# A minibinder against a Methanospirillum nucleotidyltransferase domain

The surface covered by our binder was mostly helical, with exposed aromatic and aliphatic side chains among charged ones, bordered by loops and a strand. It belonged to a nucleotidyltransferase domain-containing protein from Methanospirillum stamsii.

The target sequence: MNAINSFVQEITQKYPDKINNVIIYGSVARGEDTRESDVDLLITGKLDDWRFERELINIAFDIGLENGVYLSVKYLPQDRFAKAGSFSFFRTVSEEGVFVVSK

The starting binder, 80 residues long: NIILKRFDRALEIFLETIEDYNDEELKEKFGEVISEYQETLRKLRHSKLSKEEKRKIFKKLDKALEKALDEFEKEKKKKQ

Computed backbone of the complex, before any changes:
Amino acid sequence: MNAINSFVQEITQKYPDKINNVIIYGSVARGEDTRESDVDLLITGKLDDWRFERELINIAFDIGLENGVYLSVKYLPQDRFAKAGSFSFFRTVSEEGVFVVSK
Amino acid sequence: NIILKRFDRALEIFLETIEDYNDEELKEKFGEVISEYQETLRKLRHSKLSKEEKRKIFKKLDKALEKALDEFEKEKKKKQ
Repeated sequence: MNAINSFVQEITQKYPDKINNVIIYGSVARGEDTRESDVDLLITGKLDDWRFERELINIAFDIGLENGVYLSVKYLPQDRFAKAGSFSFFRTVSEEGVFVVSK
Repeated sequence: NIILKRFDRALEIFLETIEDYNDEELKEKFGEVISEYQETLRKLRHSKLSKEEKRKIFKKLDKALEKALDEFEKEKKKKQ
């Protein structure tokens, strides 16, 4: 949780108007994680730009490494996330995910 | 290993970005970058380098991938 909180703080401070959702999913969201589990994160935001996705992944990597955990980040533009509700992966994330940021 | 996972993720994004445009000529043009990256990753998997040494190598290679993506995007625009 410290790594996740630090990551969320940094990206929302650095990109206050570009982040819509930060969602924990996977084993952590289900309470099935171990000390060695990755933290699966889905981020949605306003930009449709591979440079922004890479920036978020780099921030997550540096913070995760400092805390001994891999933050596994996926990014999806908010418009595509809003339309993706019928696909099984995104339905699962929407239903079982823990929303840390919701705008 | 966290750093090796980051190496894998960087390559995955690069390949997915290139594949989205379904352009085999452009994919072949950047194949050397991919091959060099994969070879370095294989060497790092067998190395005894420190966490900091691996992190430093990763940052250099990821910057090369970013540069390749910039060049790919420019070439894509020329074809449109």

All the structures and outcomes here came from computation, and none from experiment.

Binder helix 1 lay along the target's Ile57, Phe61 and Tyr70, while helix 3 ran from the target's Leu65 to its Trp50 and Arg51. We compared each mutant with the parent sequence, meaning the best design up to that point.

## Helix 3 and the ends of the interface

Upon changing binder Glu66 to Asp, Leu69 to Phe and Glu73 to Asp, the complex was predicted to form far less readily. The original residues had covered target Trp50 and paired with Arg51, but the mutant could not be placed reliably. Shorter acids may have lacked the reach.

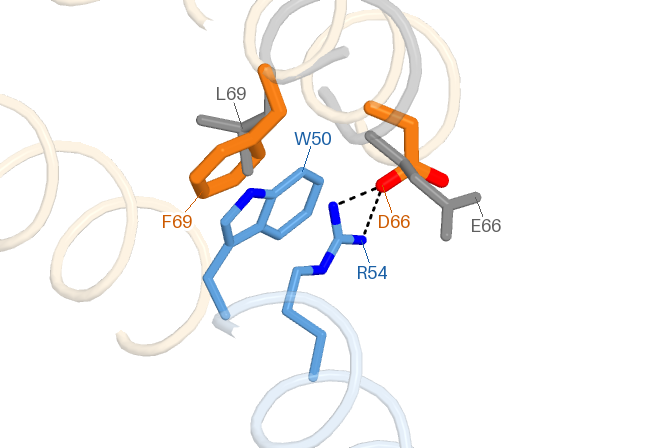
Glu66 to Asp and Leu69 to Phe near target Trp50 and Arg54, with old side chains gray, new ones orange and target residues blue. Here and below, any dashes link polar atoms that lie close in one sampled model; the text counts only contacts that most of the models share.

Given Lys59 to Glu, Leu69 to Phe and Asp70 to Val, the binder was expected to bind worse. Phe69 kept target Trp50 and reached Arg54, but the other substitutions removed salt bridges to target Asp62 and Arg51. That loss probably outweighed the added packing.

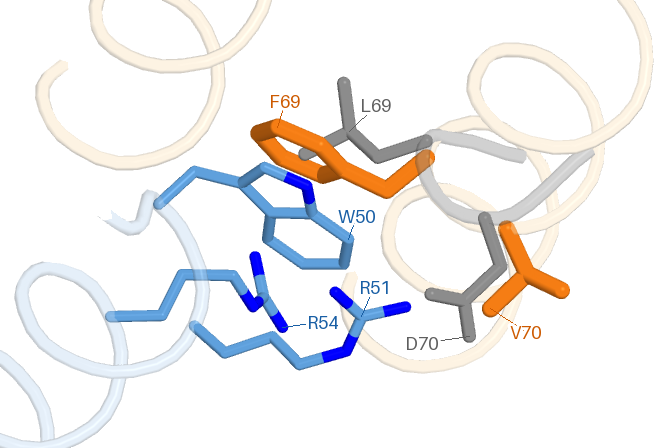
Leu69 to Phe and Asp70 to Val beside target Trp50, Arg51 and Arg54.

The mutant with Ile2 to Leu, Arg55 to Tyr and Leu69 to Val was predicted to bind far less tightly than the parent sequence. Ile2 had nestled among target Phe61, Leu65 and the Gly68 to Tyr70 loop, Arg55 had paired with target Asp62, and Leu69 had met Trp50. No dependable arrangement emerged, so we could not apportion the damage.

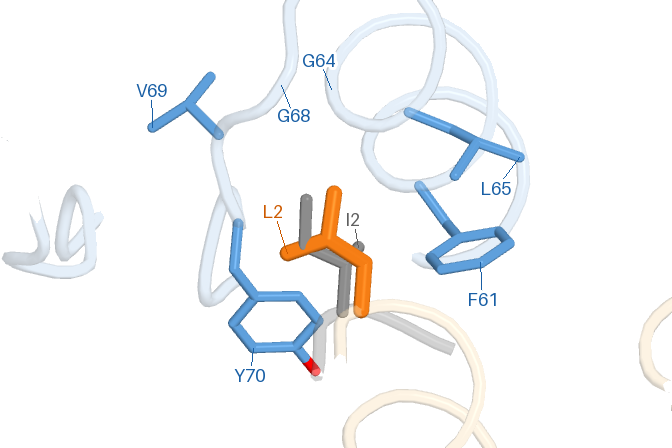
Ile2 to Leu among target Phe61, Leu65 and the Gly68 to Tyr70 loop.

For Arg6 to Ala, Gln38 to Lys and Glu66 to Ala, the modelled interface bound worse. Ala6 kept target Phe61 but gave up Ile57 and a hydrogen bond to Asn58. Ala66 rested against target Trp50 and Arg54, and binder position 38 stayed out of the interface. These mixed changes offered no clear cause.

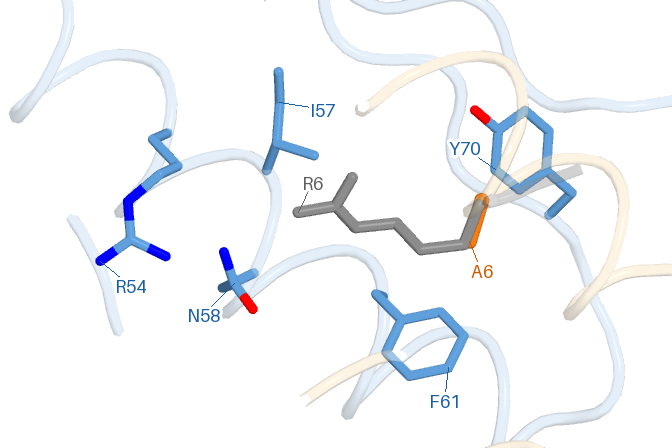
Arg6 to Ala near target Arg54, Ile57, Asn58 and Phe61.

## The middle of the target helix

Upon changing binder Arg9 to Pro, Arg55 to Gln and Asp62 to Leu, the computed complex formed far less readily. The binder sat differently, and none of these positions held the target. Gone were the salt bridges from Arg9 to target Glu53, Arg55 to target Asp62, and binder Asp62 to target Arg54. Proline, lacking a backbone amide hydrogen, may also have disturbed helix 1.

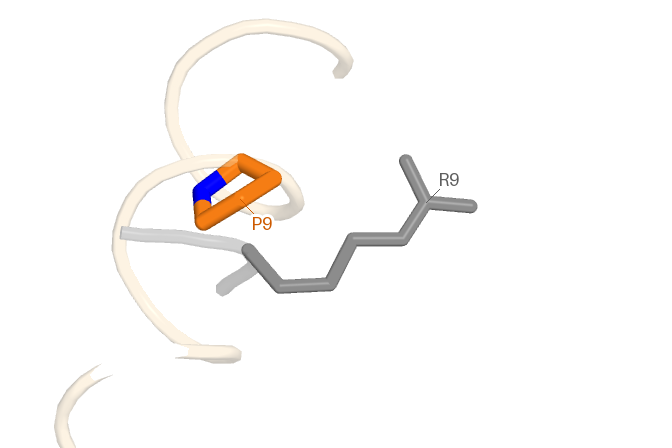
Arg9 to Pro, with the old binder laid onto the new pose and no target residue close enough to draw.

With Ile13 to Leu, Glu66 to Ala and Asp70 to Glu, the binder was expected to bind better. Position 13 shifted from target Ile57 to Glu53 and Arg54, and Ala66 again met Trp50 and Arg54. Glu70 kept the bridge to target Arg51 while packing against Trp50, plausibly thanks to its extra methylene. Binder Glu12 also paired with target Lys74, although some contacts around Phe61, Asp62 and Leu65 lapsed. This mutant became the parent sequence.

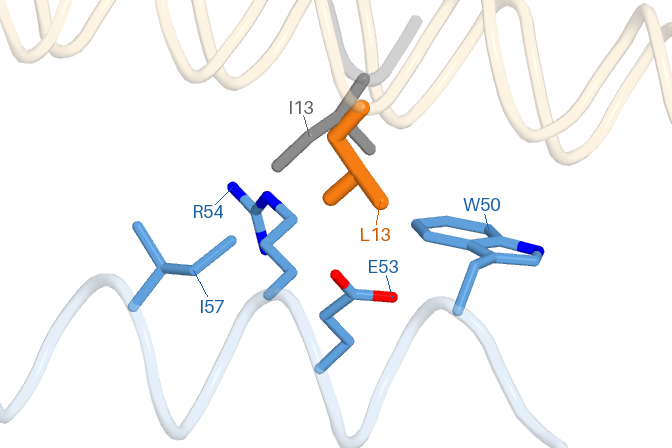
Ile13 to Leu beside target Trp50, Glu53, Arg54 and Ile57.

The mutant with Arg6 to Ala, Ala10 to Leu and Leu69 to Met was predicted to bind more tightly than the parent sequence. Ala6 again kept only target Phe61, but now Leu10 reached Ile57, where Ala10 had made no lasting contact. Met69 stayed on target Trp50, joined by binder Leu13. Perhaps Leu10 replaced the packing that Arg6 had supplied, which would explain why Ala6 had fared worse without it. We carried all three substitutions forward.

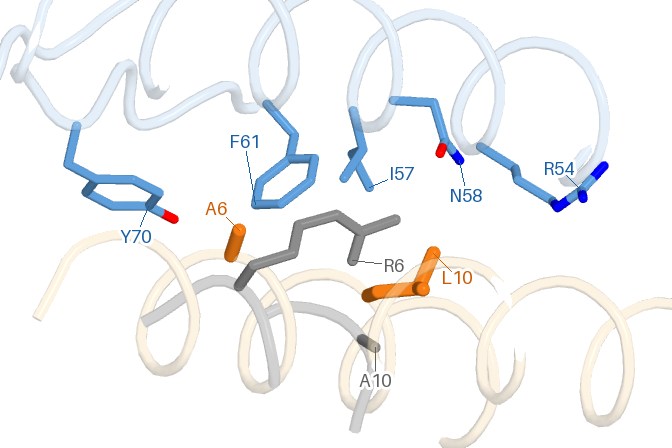
Arg6 to Ala and Ala10 to Leu near target Ile57, Asn58 and Phe61.

## The edges of Trp50 and Phe61

For Thr17 to Tyr, Asp20 to Glu and Lys51 to Gln, the modelled interface bound far worse. Tyr17 and Gln51 kept their predecessors' packing on target Trp50 and Leu65 and added hydrogen bonds to those residues' backbones, while Glu20 merely grazed target Arg80. However, binder Leu13 left Trp50 and Phe14 left Arg54, suggesting that the large ring disturbed its neighbors.

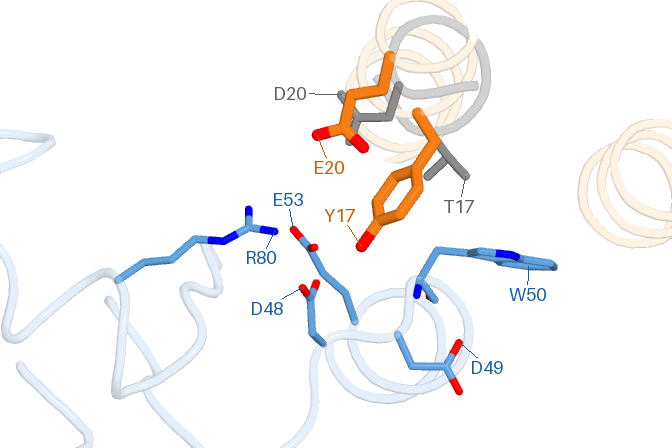
Thr17 to Tyr and Asp20 to Glu near target Trp50, Glu53 and Arg80.

Upon changing Thr17 to Tyr, Glu24 to Lys and Glu73 to Asp, the complex was predicted to form far less readily. Binder position 24 remained clear of the target, and Asp73 kept the bridge to target Arg51 and hydrogen-bonded to Trp50. Tyr17 still touched Trp50, and Leu13 again lost it. Tyrosine was the shared suspect, though never tested alone.

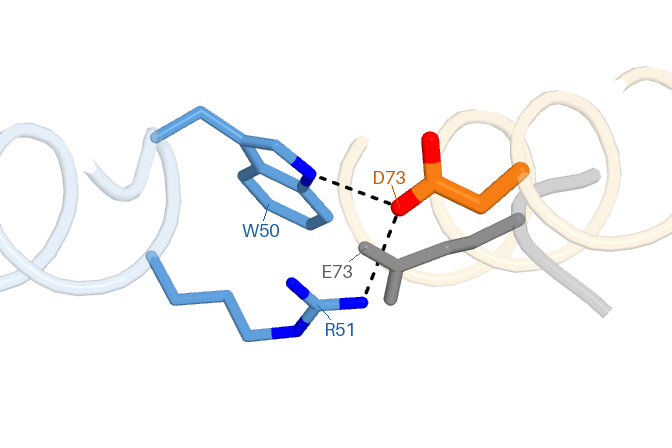
Glu73 to Asp beside target Trp50 and Arg51.

Given Thr17 to Leu, Arg55 to Tyr and Glu75 to Asp, the binder was expected to bind about as well as before, and the parent sequence stayed. Leu17 kept target Trp50, Tyr55 kept Phe61 and Leu65 while hydrogen-bonding to target Asp62, and binder position 75 made no steady contact. Leu13 lost Trp50 here too, so that loss alone could not explain the Tyr17 results.

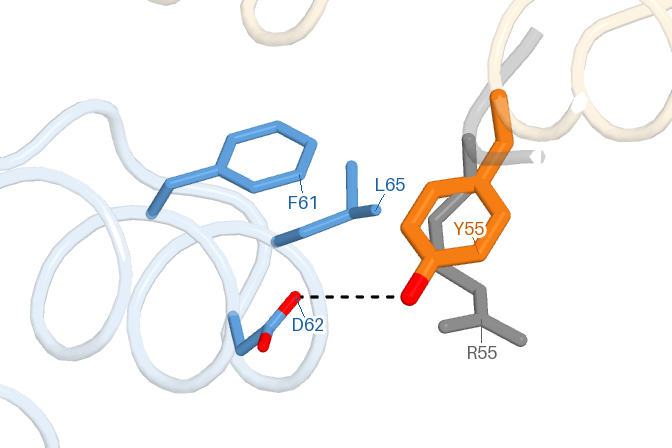
Arg55 to Tyr beside target Phe61, Asp62 and Leu65.

The mutant with Lys51 to Gln, Arg55 to Lys and Phe58 to Tyr was predicted to bind less tightly than the parent sequence. Gln51 only brushed target Leu65, while Lys55 preserved the old packing. Tyr58 stayed on target Phe61 and hydrogen-bonded to Asn58, but binder Lys59 lost its own bond there. With binder Phe14 also leaving Trp50 and Arg54, the net effect was probably poorer packing.

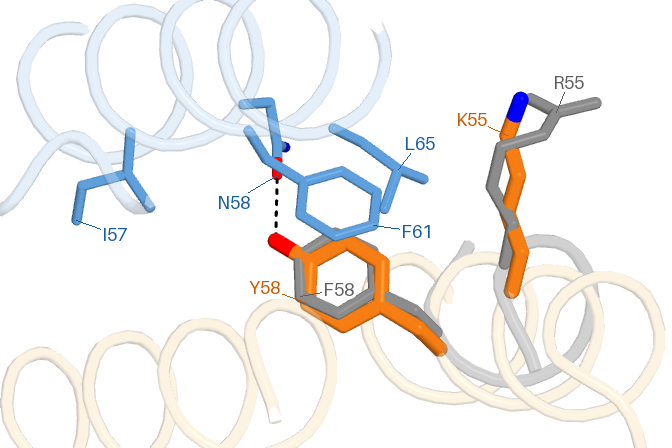
Arg55 to Lys and Phe58 to Tyr near target Asn58, Phe61 and Leu65.

## Around Glu53 and Arg54

For Ala6 to Val, Arg9 to Ile and binder Asp62 to Leu, the computed interface bound far worse. The binder moved, and all three positions lost the target. Arg9 had paired with target Glu53, lain against Ile57 and hydrogen-bonded to the Val73 backbone; binder Asp62 had engaged target Arg54 and Asn58. Hydrocarbon side chains could not replace those polar links, which may have fixed the orientation.

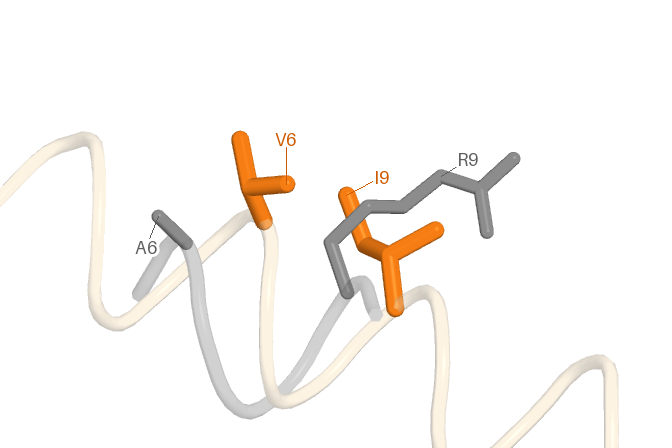
Arg9 to Ile and Ala6 to Val, with the old binder laid onto the new pose and no target residue close enough to draw.

Upon changing Phe14 to Asp, Lys63 to Ser and Glu73 to Trp, the modelled complex formed far less readily. The binder again shifted, leaving these positions without partners. Phe14 had covered target Trp50 and Arg54, Lys63 had skimmed Arg54, and Glu73 had paired with Arg51. A charge replacing a packed ring was a plausible cause, as was the lost bridge.

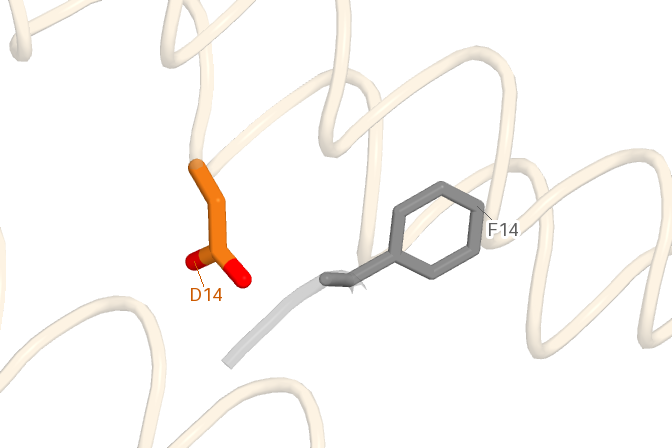
Phe14 to Asp, with the old binder laid onto the new pose and no target residue close enough to draw.

With Arg9 to Ala, Leu13 to Gln and Met69 to Ser, the binder was expected to bind far worse. It found no reliable placement. Beyond removing Arg9's links, this made polar two residues that had covered target Trp50, probably leaving too little hydrophobic surface.

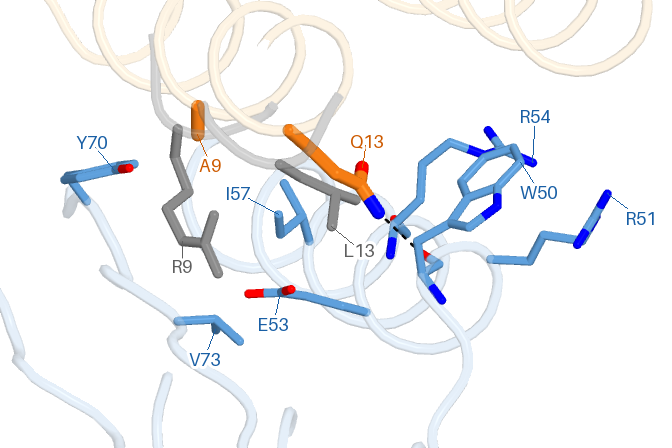
Leu13 to Gln and Arg9 to Ala near target Trp50, Glu53, Ile57 and Val73.

## Packing along the target helix

The mutant with Ile3 to Trp, Phe58 to Leu and Ala66 to Ile was predicted to bind far less tightly than the parent sequence. Trp3 kept target Phe61 and Leu65, but Leu58 no longer reached Phe61, and Ile66 held Arg54 without Trp50. Binder Ile2 also slipped from target Gly68 and Val69. Shape evidently mattered as well as hydrophobicity.

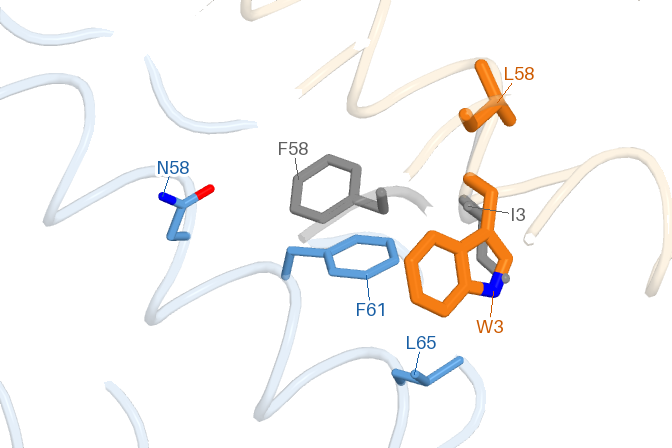
Ile3 to Trp and Phe58 to Leu near target Asn58, Phe61 and Leu65.

For Leu13 to Met, Glu70 to Asp and Glu73 to Ile, the modelled interface bound far worse. Met13 lost target Trp50, Asp70 kept its bridge to Arg51, and Ile73 traded its bridge for packing on Trp50. Binder Leu10 and Phe14 also left target Ile57 and Arg54, respectively, so looser packing may have compounded the lost charge pair.

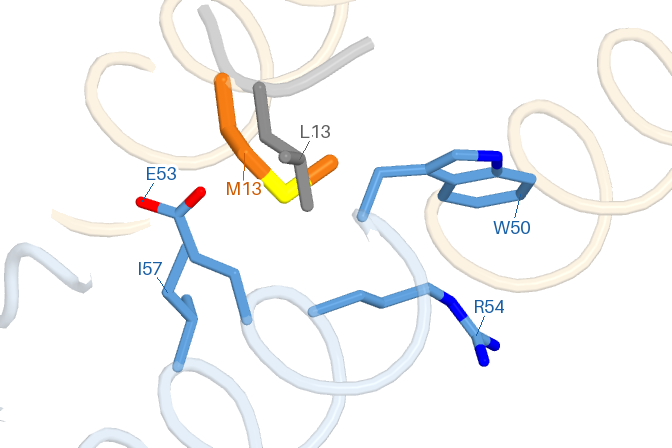
Leu13 to Met beside target Trp50, Glu53, Arg54 and Ile57.

Upon changing Lys5 to His, Lys51 to Met and Ala66 to Leu, the complex was predicted to form far less readily. His5, shorter and mostly neutral, kept target Tyr70 but lost the bridge to Asp38. Met51 and Leu66 retained their partners, yet binder Leu10 left Ile57, Phe14 left Arg54 and Glu70 left Trp50. Bulk at position 66 may have pushed the surfaces apart.

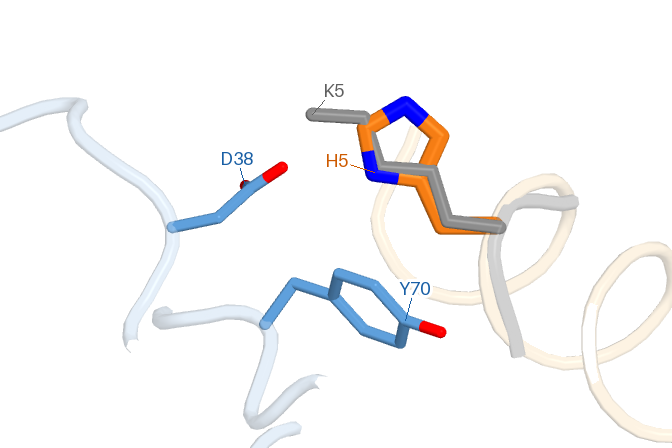
Lys5 to His beside target Asp38 and Tyr70.

## The interface as a whole

The best design carried Arg6 to Ala, Ala10 to Leu, Ile13 to Leu, Glu66 to Ala, Leu69 to Met and Asp70 to Glu. It was predicted to bind far better than the start, with a confidently modelled interface.

Its sequence: NIILKAFDRLLELFLETIEDYNDEELKEKFGEVISEYQETLRKLRHSKLSKEEKRKIFKKLDKALAKAMEEFEKEKKKKQ

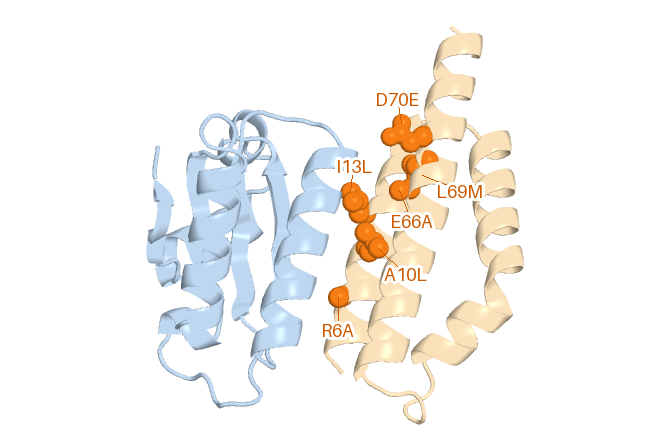
The whole final complex, with the target pale blue, the binder pale orange and the side chains that differ from the start as orange spheres.

Because substitutions came in groups, the lessons for single positions remained inferences. The predictions favored nonpolar cover on target Trp50 and Ile57, from binder Leu10, Leu13, Phe14 and Met69, with a small Ala66. Around target Phe61 and Leu65, they favored binder Ile2, Ile3 and Phe58, with Ala6 when Leu10 accompanied it. Binder position 55 tolerated arginine or tyrosine.

They also favored complementary charges: binder Lys5 for target Asp38, Arg9 for target Glu53, binder Asp62 for target Arg54, and Glu70 and Glu73 for target Arg51. They argued against removing those charges, making positions 13, 14 or 69 polar, enlarging Ala66, or putting tyrosine at 17, even where a new hydrogen bond appeared.